# Antibody mutations against a Nocardia GntR protein

The target is a GntR C-terminal domain-containing protein from Nocardia.

Target sequence: MSWADFHARTDILHTVLDRAAGGDIARNPADPKLFENLPELNRLFGGPDGVLLALRHRWDNHLTVKLDHALAQGKSARQVYAELAAEQPALRAILDSYDTEHLIHRPQVRALAG

Starting antibody Fv, numbered sequentially along each chain: VH: QVQLQESGPGLVKPSETLSLTCTVSGESLFLQHWHWVRQAPGKGLEWLGVIDFFGNTFYNTPFTSRLTISVDTSKNQFSLKLSSVTAADTAVYYCARSGLDYGLHWGQGTLVTVSS VL: EIVLTQSPDFQSVTPKEKVTITCRASQSVGTSLHWYQQKPDQSPKLLIKHASTLASGIPSRFSGSGSGTDFTLTINSLEAEDAATYYCQQDMFSPETFGQGTKLEIK

A model of the two together, with the target as the first chain:
């Protein structure tokens, strides 16, 4: 995997999250324009489903880490979820707009590596 | 708040392997980039390398034969091993994070002295 | 490898003065250049990302400008707490590289 590919994956994720945070797409995160004009998307992620799977894994892993810290603080799982959703509103909006449940059973996302 | 903490031996003998771990709390390793940078006493910053969640690595050219960076997702940690060390490897070692918008957020640093 | 050359290496400055530090890259790095502040016995702290974007929690007296090969960090009214070493860093190319540093001291 090249340095350019390493950064291009990051840039695609950043662009998708930026689009979901602003403009017309923020009002409708299921808008197909969310994934338009990303020329390396298919090669680096295998299409929009690969991006959605990566975002779902980011959310799930981040929530798990926050829950591990919150137990000592007496916070409920509901409080932790609400805090993460407030910190990551664009990410939550995308995941609320797309059914990713059946995507989490795909083989490991090694296509992201290269 | 994300926190990064370096840990490992502060003293390493010449020709042995320097081994450090960075423990990340408050955030997942996933979809971010994890760096090692060092600073010899009184000197500037030297980038050593970077790893992502999937184990893809890039190393600074002088270190490609001696440096291994690895990730342990179950412990939310990433690690550095630098083999065949000499006194020139004496430095403060930093772990650091870069996110989707780039820029480094640094750990506290740990001094490693290479001495007989 | 991209060489980043900072100027000056050292400057002794009076509080309230405007300070300008430059970073020159050996080839274009676009806007993939970041600035850090390192106080004695501390970790570096991100000040400016992407040449000109102020990092979260950083005072507005700090600003950055430039693209390509020539970059500037400006402190518009120096405070005593700004005594530190400042580094530029590029991440457009592997290996990532840092400038040699600019040390600011208070007179």
């Amino acid at each position: 995997m090249s340095w350019a590919d390493f950064h291009a994956r990051t840039d695609i994720l950043h662009t998708v999250l930026d689009r979901a945070a602003g403009g017309d797409i923020a009002r409708n995160p299921a808008d197909p324009k969310l994934f338009e004009n990303l020329p390396e998307l298919n090669r680096l992620f295998g299409g929009p489903d690969g991006v959605l799977l990566a975002l779902r894994h980011r959310w799930d892993n981040h929530l798990t880490v926050k829950l591990d810290h919150a137990l000592a603080q007496g916070k409920s799982a509901r409080q932790v979820y609400a805090e993460l959703a407030a910190e990551q509103p664009a990410l939550r909006a995308i995941l609320d707009s797309y059914d990713t449940e059946h995507l989490i059973h795909r083989p490991q996302v090694r296509a992201l590596a290269g | 708040q994300v926190q990064l903490q370096e840990s490992g031996p502060g003293l390493v003998k010449p020709s042995e392997t320097l081994s450090l771990t960075c423990t990340v709390s408050g955030e997942s390793l996933f979809l971010q980039h994890w760096h090692w940078v060092r600073q010899a006493p009184g000197k500037g910053l030297e980038w050593l390398g970077v790893i992502d969640f999937f184990g893809n690595t890039f190393y600074n050219t002088p270190f490609t034969s001696r440096l291994t960076i690895s990730v342990d997702t179950s412990k939310n940690q990433f690690s550095l091993k630098l083999s065949s060390v000499t006194a020139a490897d004496t430095a403060v070692y930093y772990c650091a994070r870069s996110g989707l918008d780039y820029g480094l957020h640094w750990g506290q640093g740990t001094l490693v002295t290479v001495s007989s | 490898e991209i060489v980043l050359t900072q100027s000056p290496d050292f400057q002794s400055v009076t509080p309230k003065e405007k300070v300008t530090i430059t970073c020159r890259a050996s080839q274009s790095v676009g806007t993939s250049l970041h600035w850090y502040q390192q106080k004695p016995d501390q970790s570096p702290k991100l000040l400016i990302k992407h040449a000109s974007t102020l990092a979260s929690g950083i005072p507005s007296r700090f600003s950055g400008s430039g693209s390509g090969t020539d970059f500037t960090l400006t402190i518009n009214s120096l405070e005593a707490e700004d005594a530190a070493t400042y580094y530029c860093q590029q991440d457009m190319f592997s290996p990532e590289t840092f400038g040699q540093g600019t040390k600011l001291e208070i007179k």

All structures and outcomes here are computed rather than measured, and real binding may differ.

## VH Phe53→Val + VL Ser94→Arg

Problem: Does VH Phe53→Val + VL Ser94→Arg help or harm binding?

Solution: It greatly harms predicted binding. In the parent, the best design so far, VL Ser94 rests against target Trp3, while VH Phe53 has no steady contact. The candidate cannot be placed reliably. Arginine may crowd the tryptophan, but neither mutation is tested alone.

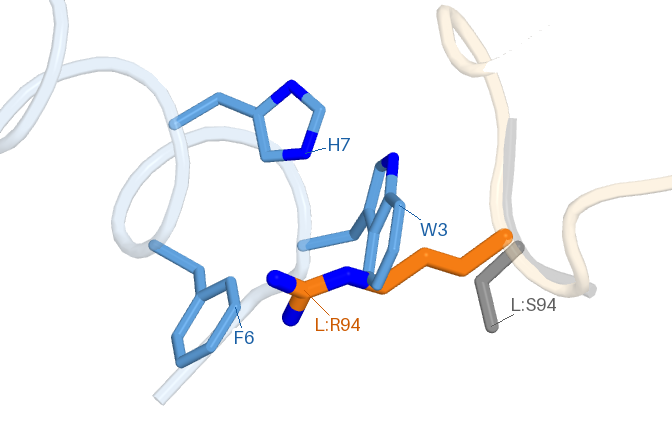
VL Ser94→Arg near target Trp3, Phe6 and His7, with the old side chain gray, the new orange and target residues blue. Only one of the repeated predictions is pictured each time, with dashes for its possible hydrogen bonds; some don't hold up in repeat predictions, and the text doesn't count them.

## VH Asn56→Ser

Problem: After VH Asn56→Ser, how well does the antibody bind?

Solution: Better, by prediction, and this candidate becomes the parent. Asparagine lies against target Met1, whereas the smaller serine only grazes Met1 and Arg9. These contacts do not explain the gain.

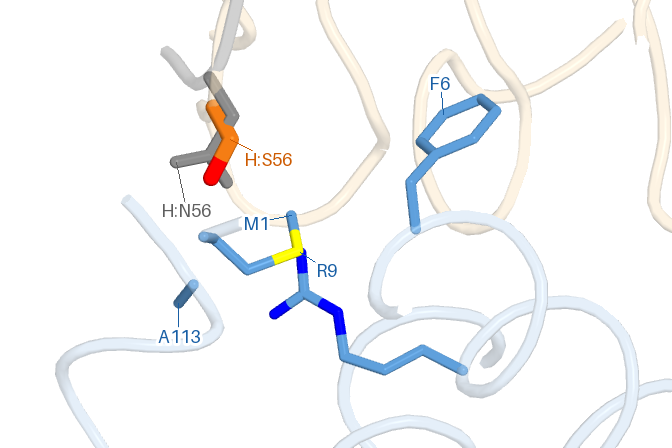
VH Asn56→Ser near target Met1, Phe6 and Arg9.

## VH Phe30→Ile + Leu100→Ile + Tyr102→Arg

Problem: Would VH Phe30→Ile + Leu100→Ile + Tyr102→Arg raise or lower binding?

Solution: Neither; predicted binding is similar, and the parent stays. VH Ile30 keeps target Ala54 and Arg58 as partners, and VH Ile100 keeps target His14. VH Arg102 still hydrogen-bonds to target His7, though not Asp11. New packing, including VH His33 against target His7, may offset the losses.

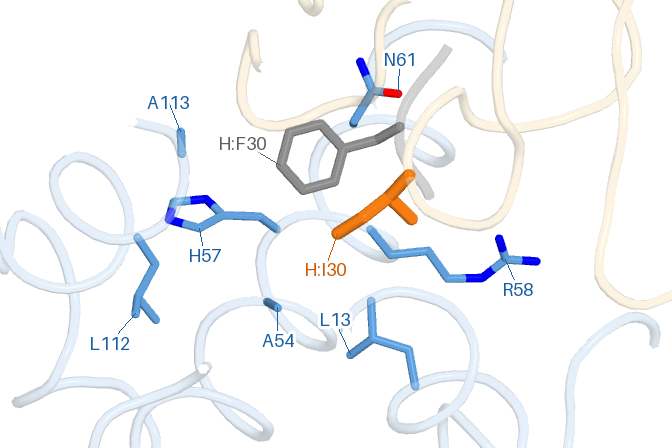
VH Phe30→Ile near target Leu13, Ala54, His57 and Arg58.

## VH Glu27→Phe + Phe30→Ile + Tyr102→Arg

Problem: Is the target bound less tightly after VH Glu27→Phe + Phe30→Ile + Tyr102→Arg?

Solution: Yes, less tightly in the prediction. Uncharged VH Phe27 cannot replace glutamate's salt bridge to target Arg58. That loss is a plausible cause, since the other two mutations also appear in the previous, neutral candidate. A new salt bridge from VH Arg102 to target Asp11 apparently fails to compensate.

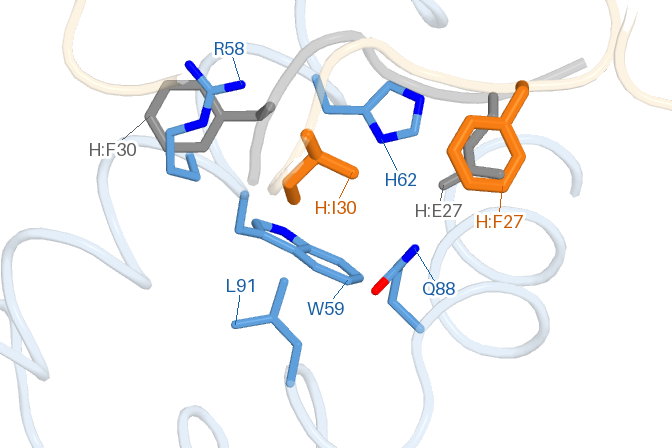
VH Glu27→Phe + Phe30→Ile near target Arg58, His62 and Gln88.

## VH Leu100→Lys + Asp101→Tyr

Problem: Does VH Leu100→Lys + Asp101→Tyr help or harm?

Solution: Neither, really, in the model, so the parent remains. VH Lys100 trades leucine's packing against target Thr10 and Leu13 for a salt bridge with Asp18. It stays against target His14, which VH Tyr101 leaves. Gains and losses may cancel.

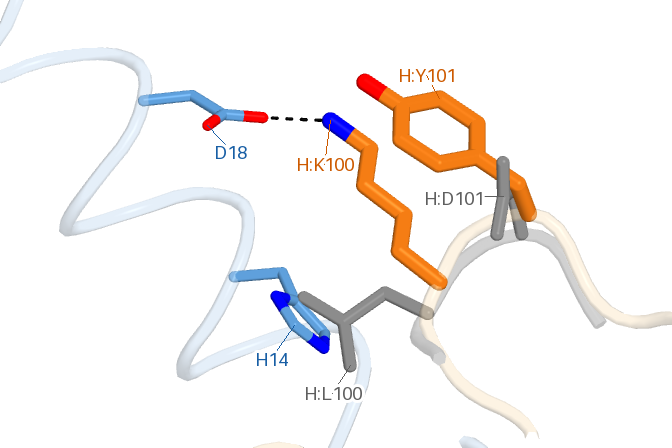
VH Leu100→Lys + Asp101→Tyr near target His14 and Asp18.

## VH Ser28→Gly + Tyr102→Leu

Problem: How well does the antibody bind after VH Ser28→Gly + Tyr102→Leu?

Solution: It is expected to bind better, and both mutations carry forward. Each removes hydrogen bonds, but the backbones of VH Leu29 and Phe30 now bond to target Asn61, and VH Glu27 meets target His62. Glycine's flexibility may let CDR-H1 settle against this helix, although its contribution is not isolated.

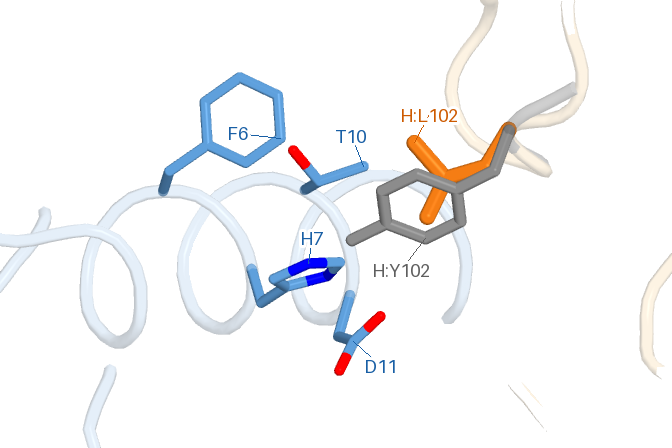
VH Tyr102→Leu near target Phe6, His7, Thr10 and Asp11.

## VH Leu31→Val

Problem: Relative to the parent, would VH Leu31→Val raise or lower binding?

Solution: Lower it sharply, by prediction. Leucine nestles among target Leu13, Ala54, Leu55 and Arg58, while valine reaches only Leu13. Neighbouring VH Phe30 also loses its backbone hydrogen bonds to target Arg58 and Asn61. The shorter side chain probably underfills a largely hydrophobic pocket that anchors the loop.

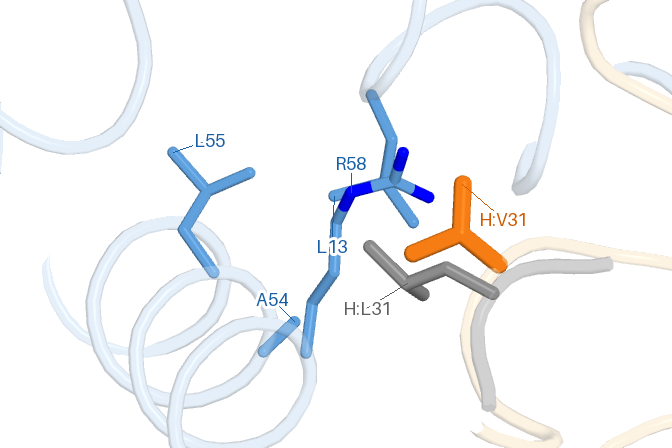
VH Leu31→Val near target Leu13, Ala54, Leu55 and Arg58.

## VH Gly26→Leu + Leu31→Phe

Problem: Is the target held less tightly after VH Gly26→Leu + Leu31→Phe?

Solution: No, about equally tightly in the model, and the parent is kept. VH Phe31 occupies much the same pocket, reaching target Leu17 instead of Ala54. VH Leu26, like glycine, only brushes target His62. The pocket seems to accept a larger hydrophobic residue more readily than a smaller one.

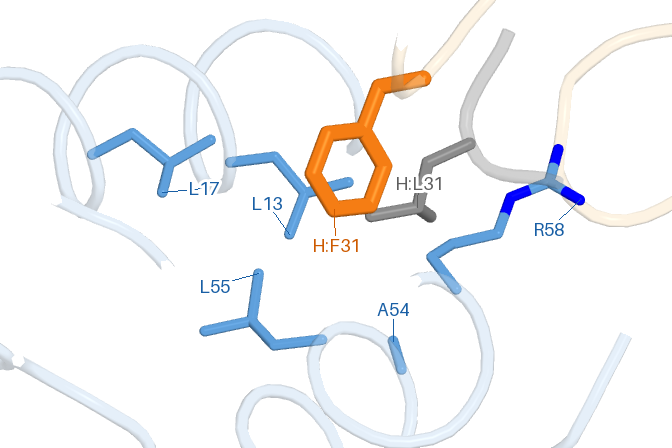
VH Leu31→Phe near target Leu13, Leu17, Leu55 and Arg58.

## VH Gly28→Ser + VL Ser94→Leu

Problem: Does VH Gly28→Ser + VL Ser94→Leu help or harm binding?

Solution: It harms predicted binding severely, leaving no dependable pose. As in the first candidate, a bulkier residue replaces VL Ser94 beside target Trp3, which suggests limited room there. Losing the flexibility of VH Gly28 could also contribute.

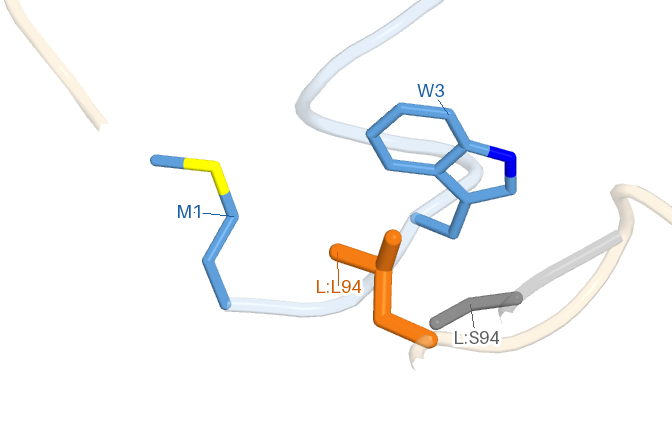
VL Ser94→Leu near target Met1 and Trp3.

## VH Glu27→Phe + VL Asp91→Gly + VL Met92→Gly

Problem: After VH Glu27→Phe + VL Asp91→Gly + VL Met92→Gly, how well does the antibody bind?

Solution: Far less well, by prediction, and its placement is uncertain. The parent's salt bridge from VH Glu27 to target Arg58 becomes impossible. Both original VL residues make backbone hydrogen bonds with target Trp3, and consecutive glycines might loosen their loop. These effects cannot be separated.

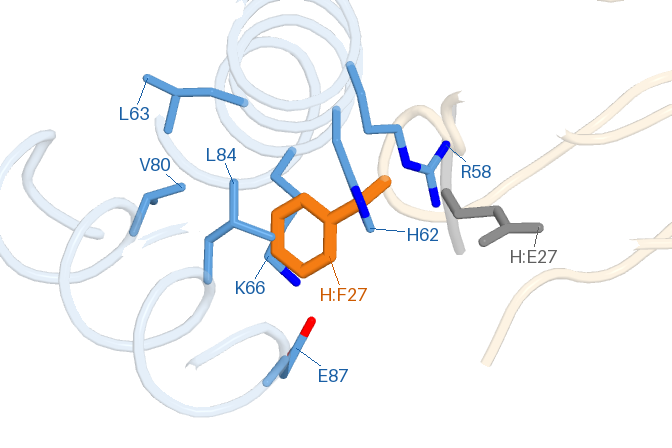
VH Glu27→Phe near target Arg58 and His62.

## VH Ser56→Asn

Problem: Would VH Ser56→Asn raise or lower binding?

Solution: Neither; expected binding is about unchanged, so serine stays. Asparagine regains its packing against target Met1, and VH Gly26 adds a backbone hydrogen bond to target His62. Serine's earlier advantage may depend on the surrounding sequence.

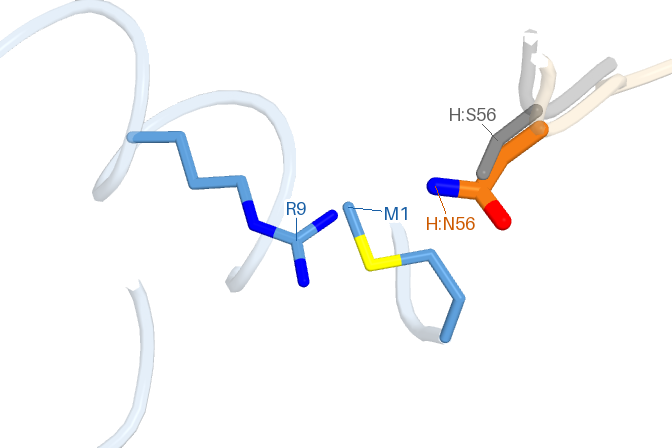
VH Ser56→Asn near target Met1 and Arg9.

## VH Glu27→Phe + His33→Phe + Phe54→Glu

Problem: Is the target bound less tightly after VH Glu27→Phe + His33→Phe + Phe54→Glu?

Solution: Yes, much less tightly in the model, which finds no convincing arrangement. The mutations remove the charge pairing VH Glu27 with target Arg58, the VH His33 group that hydrogen-bonds to target Thr10, and the VH Phe54 ring lying against target Arg9, Phe45 and Leu112. No single loss can be blamed.

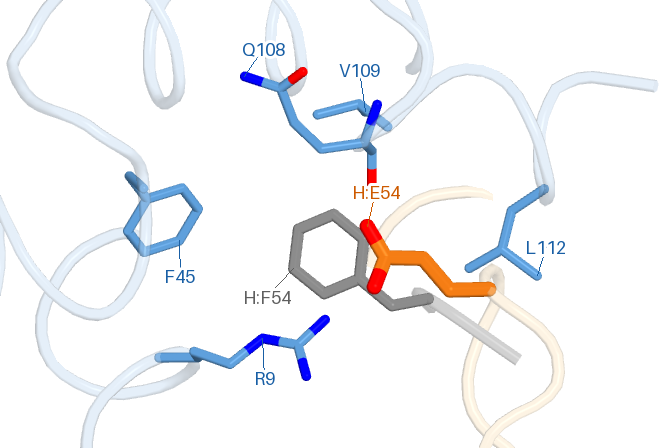
VH Phe54→Glu near target Arg9, Phe45 and Leu112.

## VH Gln32→Lys

Problem: Does VH Gln32→Lys help or harm?

Solution: It harms predicted binding. Glutamine lightly touches target Arg58, whereas lysine finds no lasting partner, and VH His33 loses its packing against target Thr10. Repulsion between lysine and the positively charged arginine is a possible cause.

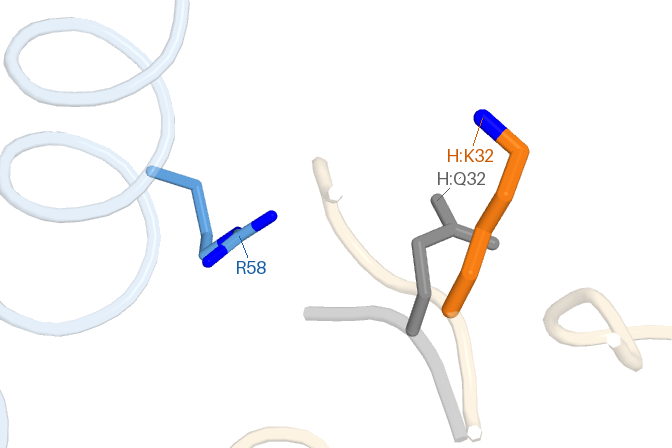
VH Gln32→Lys near target Arg58.

## VH Leu29→Asp + Gly99→Ser + Asp101→Asn

Problem: How well does the antibody bind after VH Leu29→Asp + Gly99→Ser + Asp101→Asn?

Solution: It is expected to bind far less well. VH Asp29 forms a salt bridge with target Arg58, and VH Asn101 hydrogen-bonds to target His7. However, the antibody shifts, and VH Phe30 loses its packing against target Ala54 and His57 and its backbone bond to Arg58. The new polar contacts seem a poor exchange for the original fit.

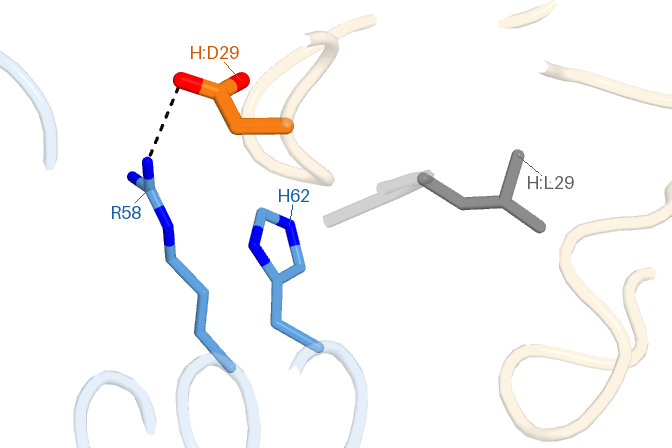
VH Leu29→Asp near target Arg58 and His62.

## VH Asp52→Ile + Phe54→Glu + Leu102→Tyr

Problem: Would VH Asp52→Ile + Phe54→Glu + Leu102→Tyr raise or lower binding?

Solution: Raise it, by prediction, and all three are kept. VH Ile52 offers target Phe6 a nonpolar neighbour in place of a charge and also reaches Met1. VH Glu54 gives up the ring's contacts for target Met1. VH Tyr102 restores hydrogen bonds to target His7 and Asp11. Better hydrophobic matching and those bonds may both contribute, but no mutation is isolated.

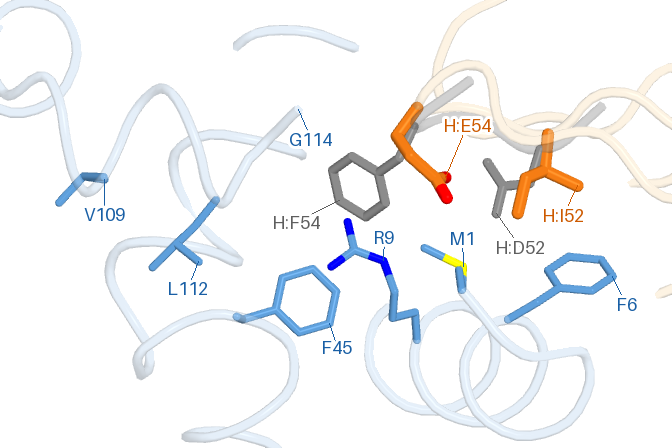
VH Asp52→Ile + Phe54→Glu near target Met1, Phe6 and Arg9.

## The resulting design

The best design carries VH Ser28→Gly + Asp52→Ile + Phe54→Glu + Asn56→Ser and is predicted to bind far better than the start.

Final sequence: VH: QVQLQESGPGLVKPSETLSLTCTVSGEGLFLQHWHWVRQAPGKGLEWLGVIIFEGSTFYNTPFTSRLTISVDTSKNQFSLKLSSVTAADTAVYYCARSGLDYGLHWGQGTLVTVSS VL: EIVLTQSPDFQSVTPKEKVTITCRASQSVGTSLHWYQQKPDQSPKLLIKHASTLASGIPSRFSGSGSGTDFTLTINSLEAEDAATYYCQQDMFSPETFGQGTKLEIK

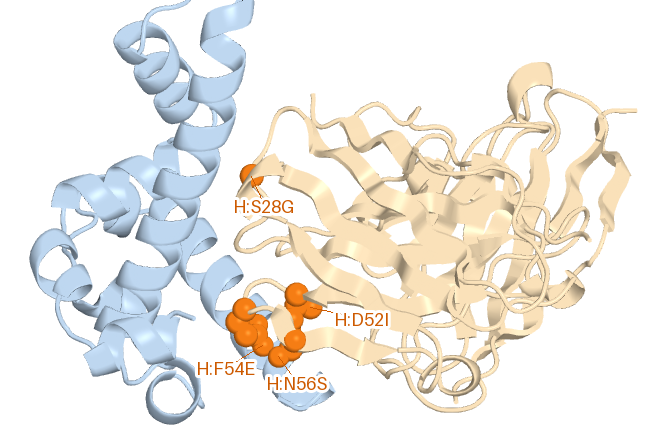
The whole complex, with the target pale blue, the antibody pale orange and side chains that differ from the start as orange spheres.

## What does this target want from a binder?

The predictions favor a CDR-H1 whose backbone hydrogen-bonds to target Arg58, Asn61 and His62. Its preferred residues are acidic VH Glu27, possibly flexible Gly28, and a sizeable hydrophobic residue at position 31, either leucine or phenylalanine.

Along the target's first helix, they favor small VL Ser94 beside target Trp3. The best combination also places nonpolar VH Ile52 against target Phe6, VH His33 and Leu100 against target Thr10, and hydrogen-bonding VH Tyr102 at target His7 and Asp11. VH positions 30, 54, 56, 100 and 102 accept alternatives in some combinations.

Single mutations argue against shortening VH Leu31 or putting lysine at VH position 32. Combined mutations suggest, less directly, avoiding bulk at VL position 94, phenylalanine at VH position 27, paired glycines at VL positions 91 and 92, and new contacts that displace CDR-H1.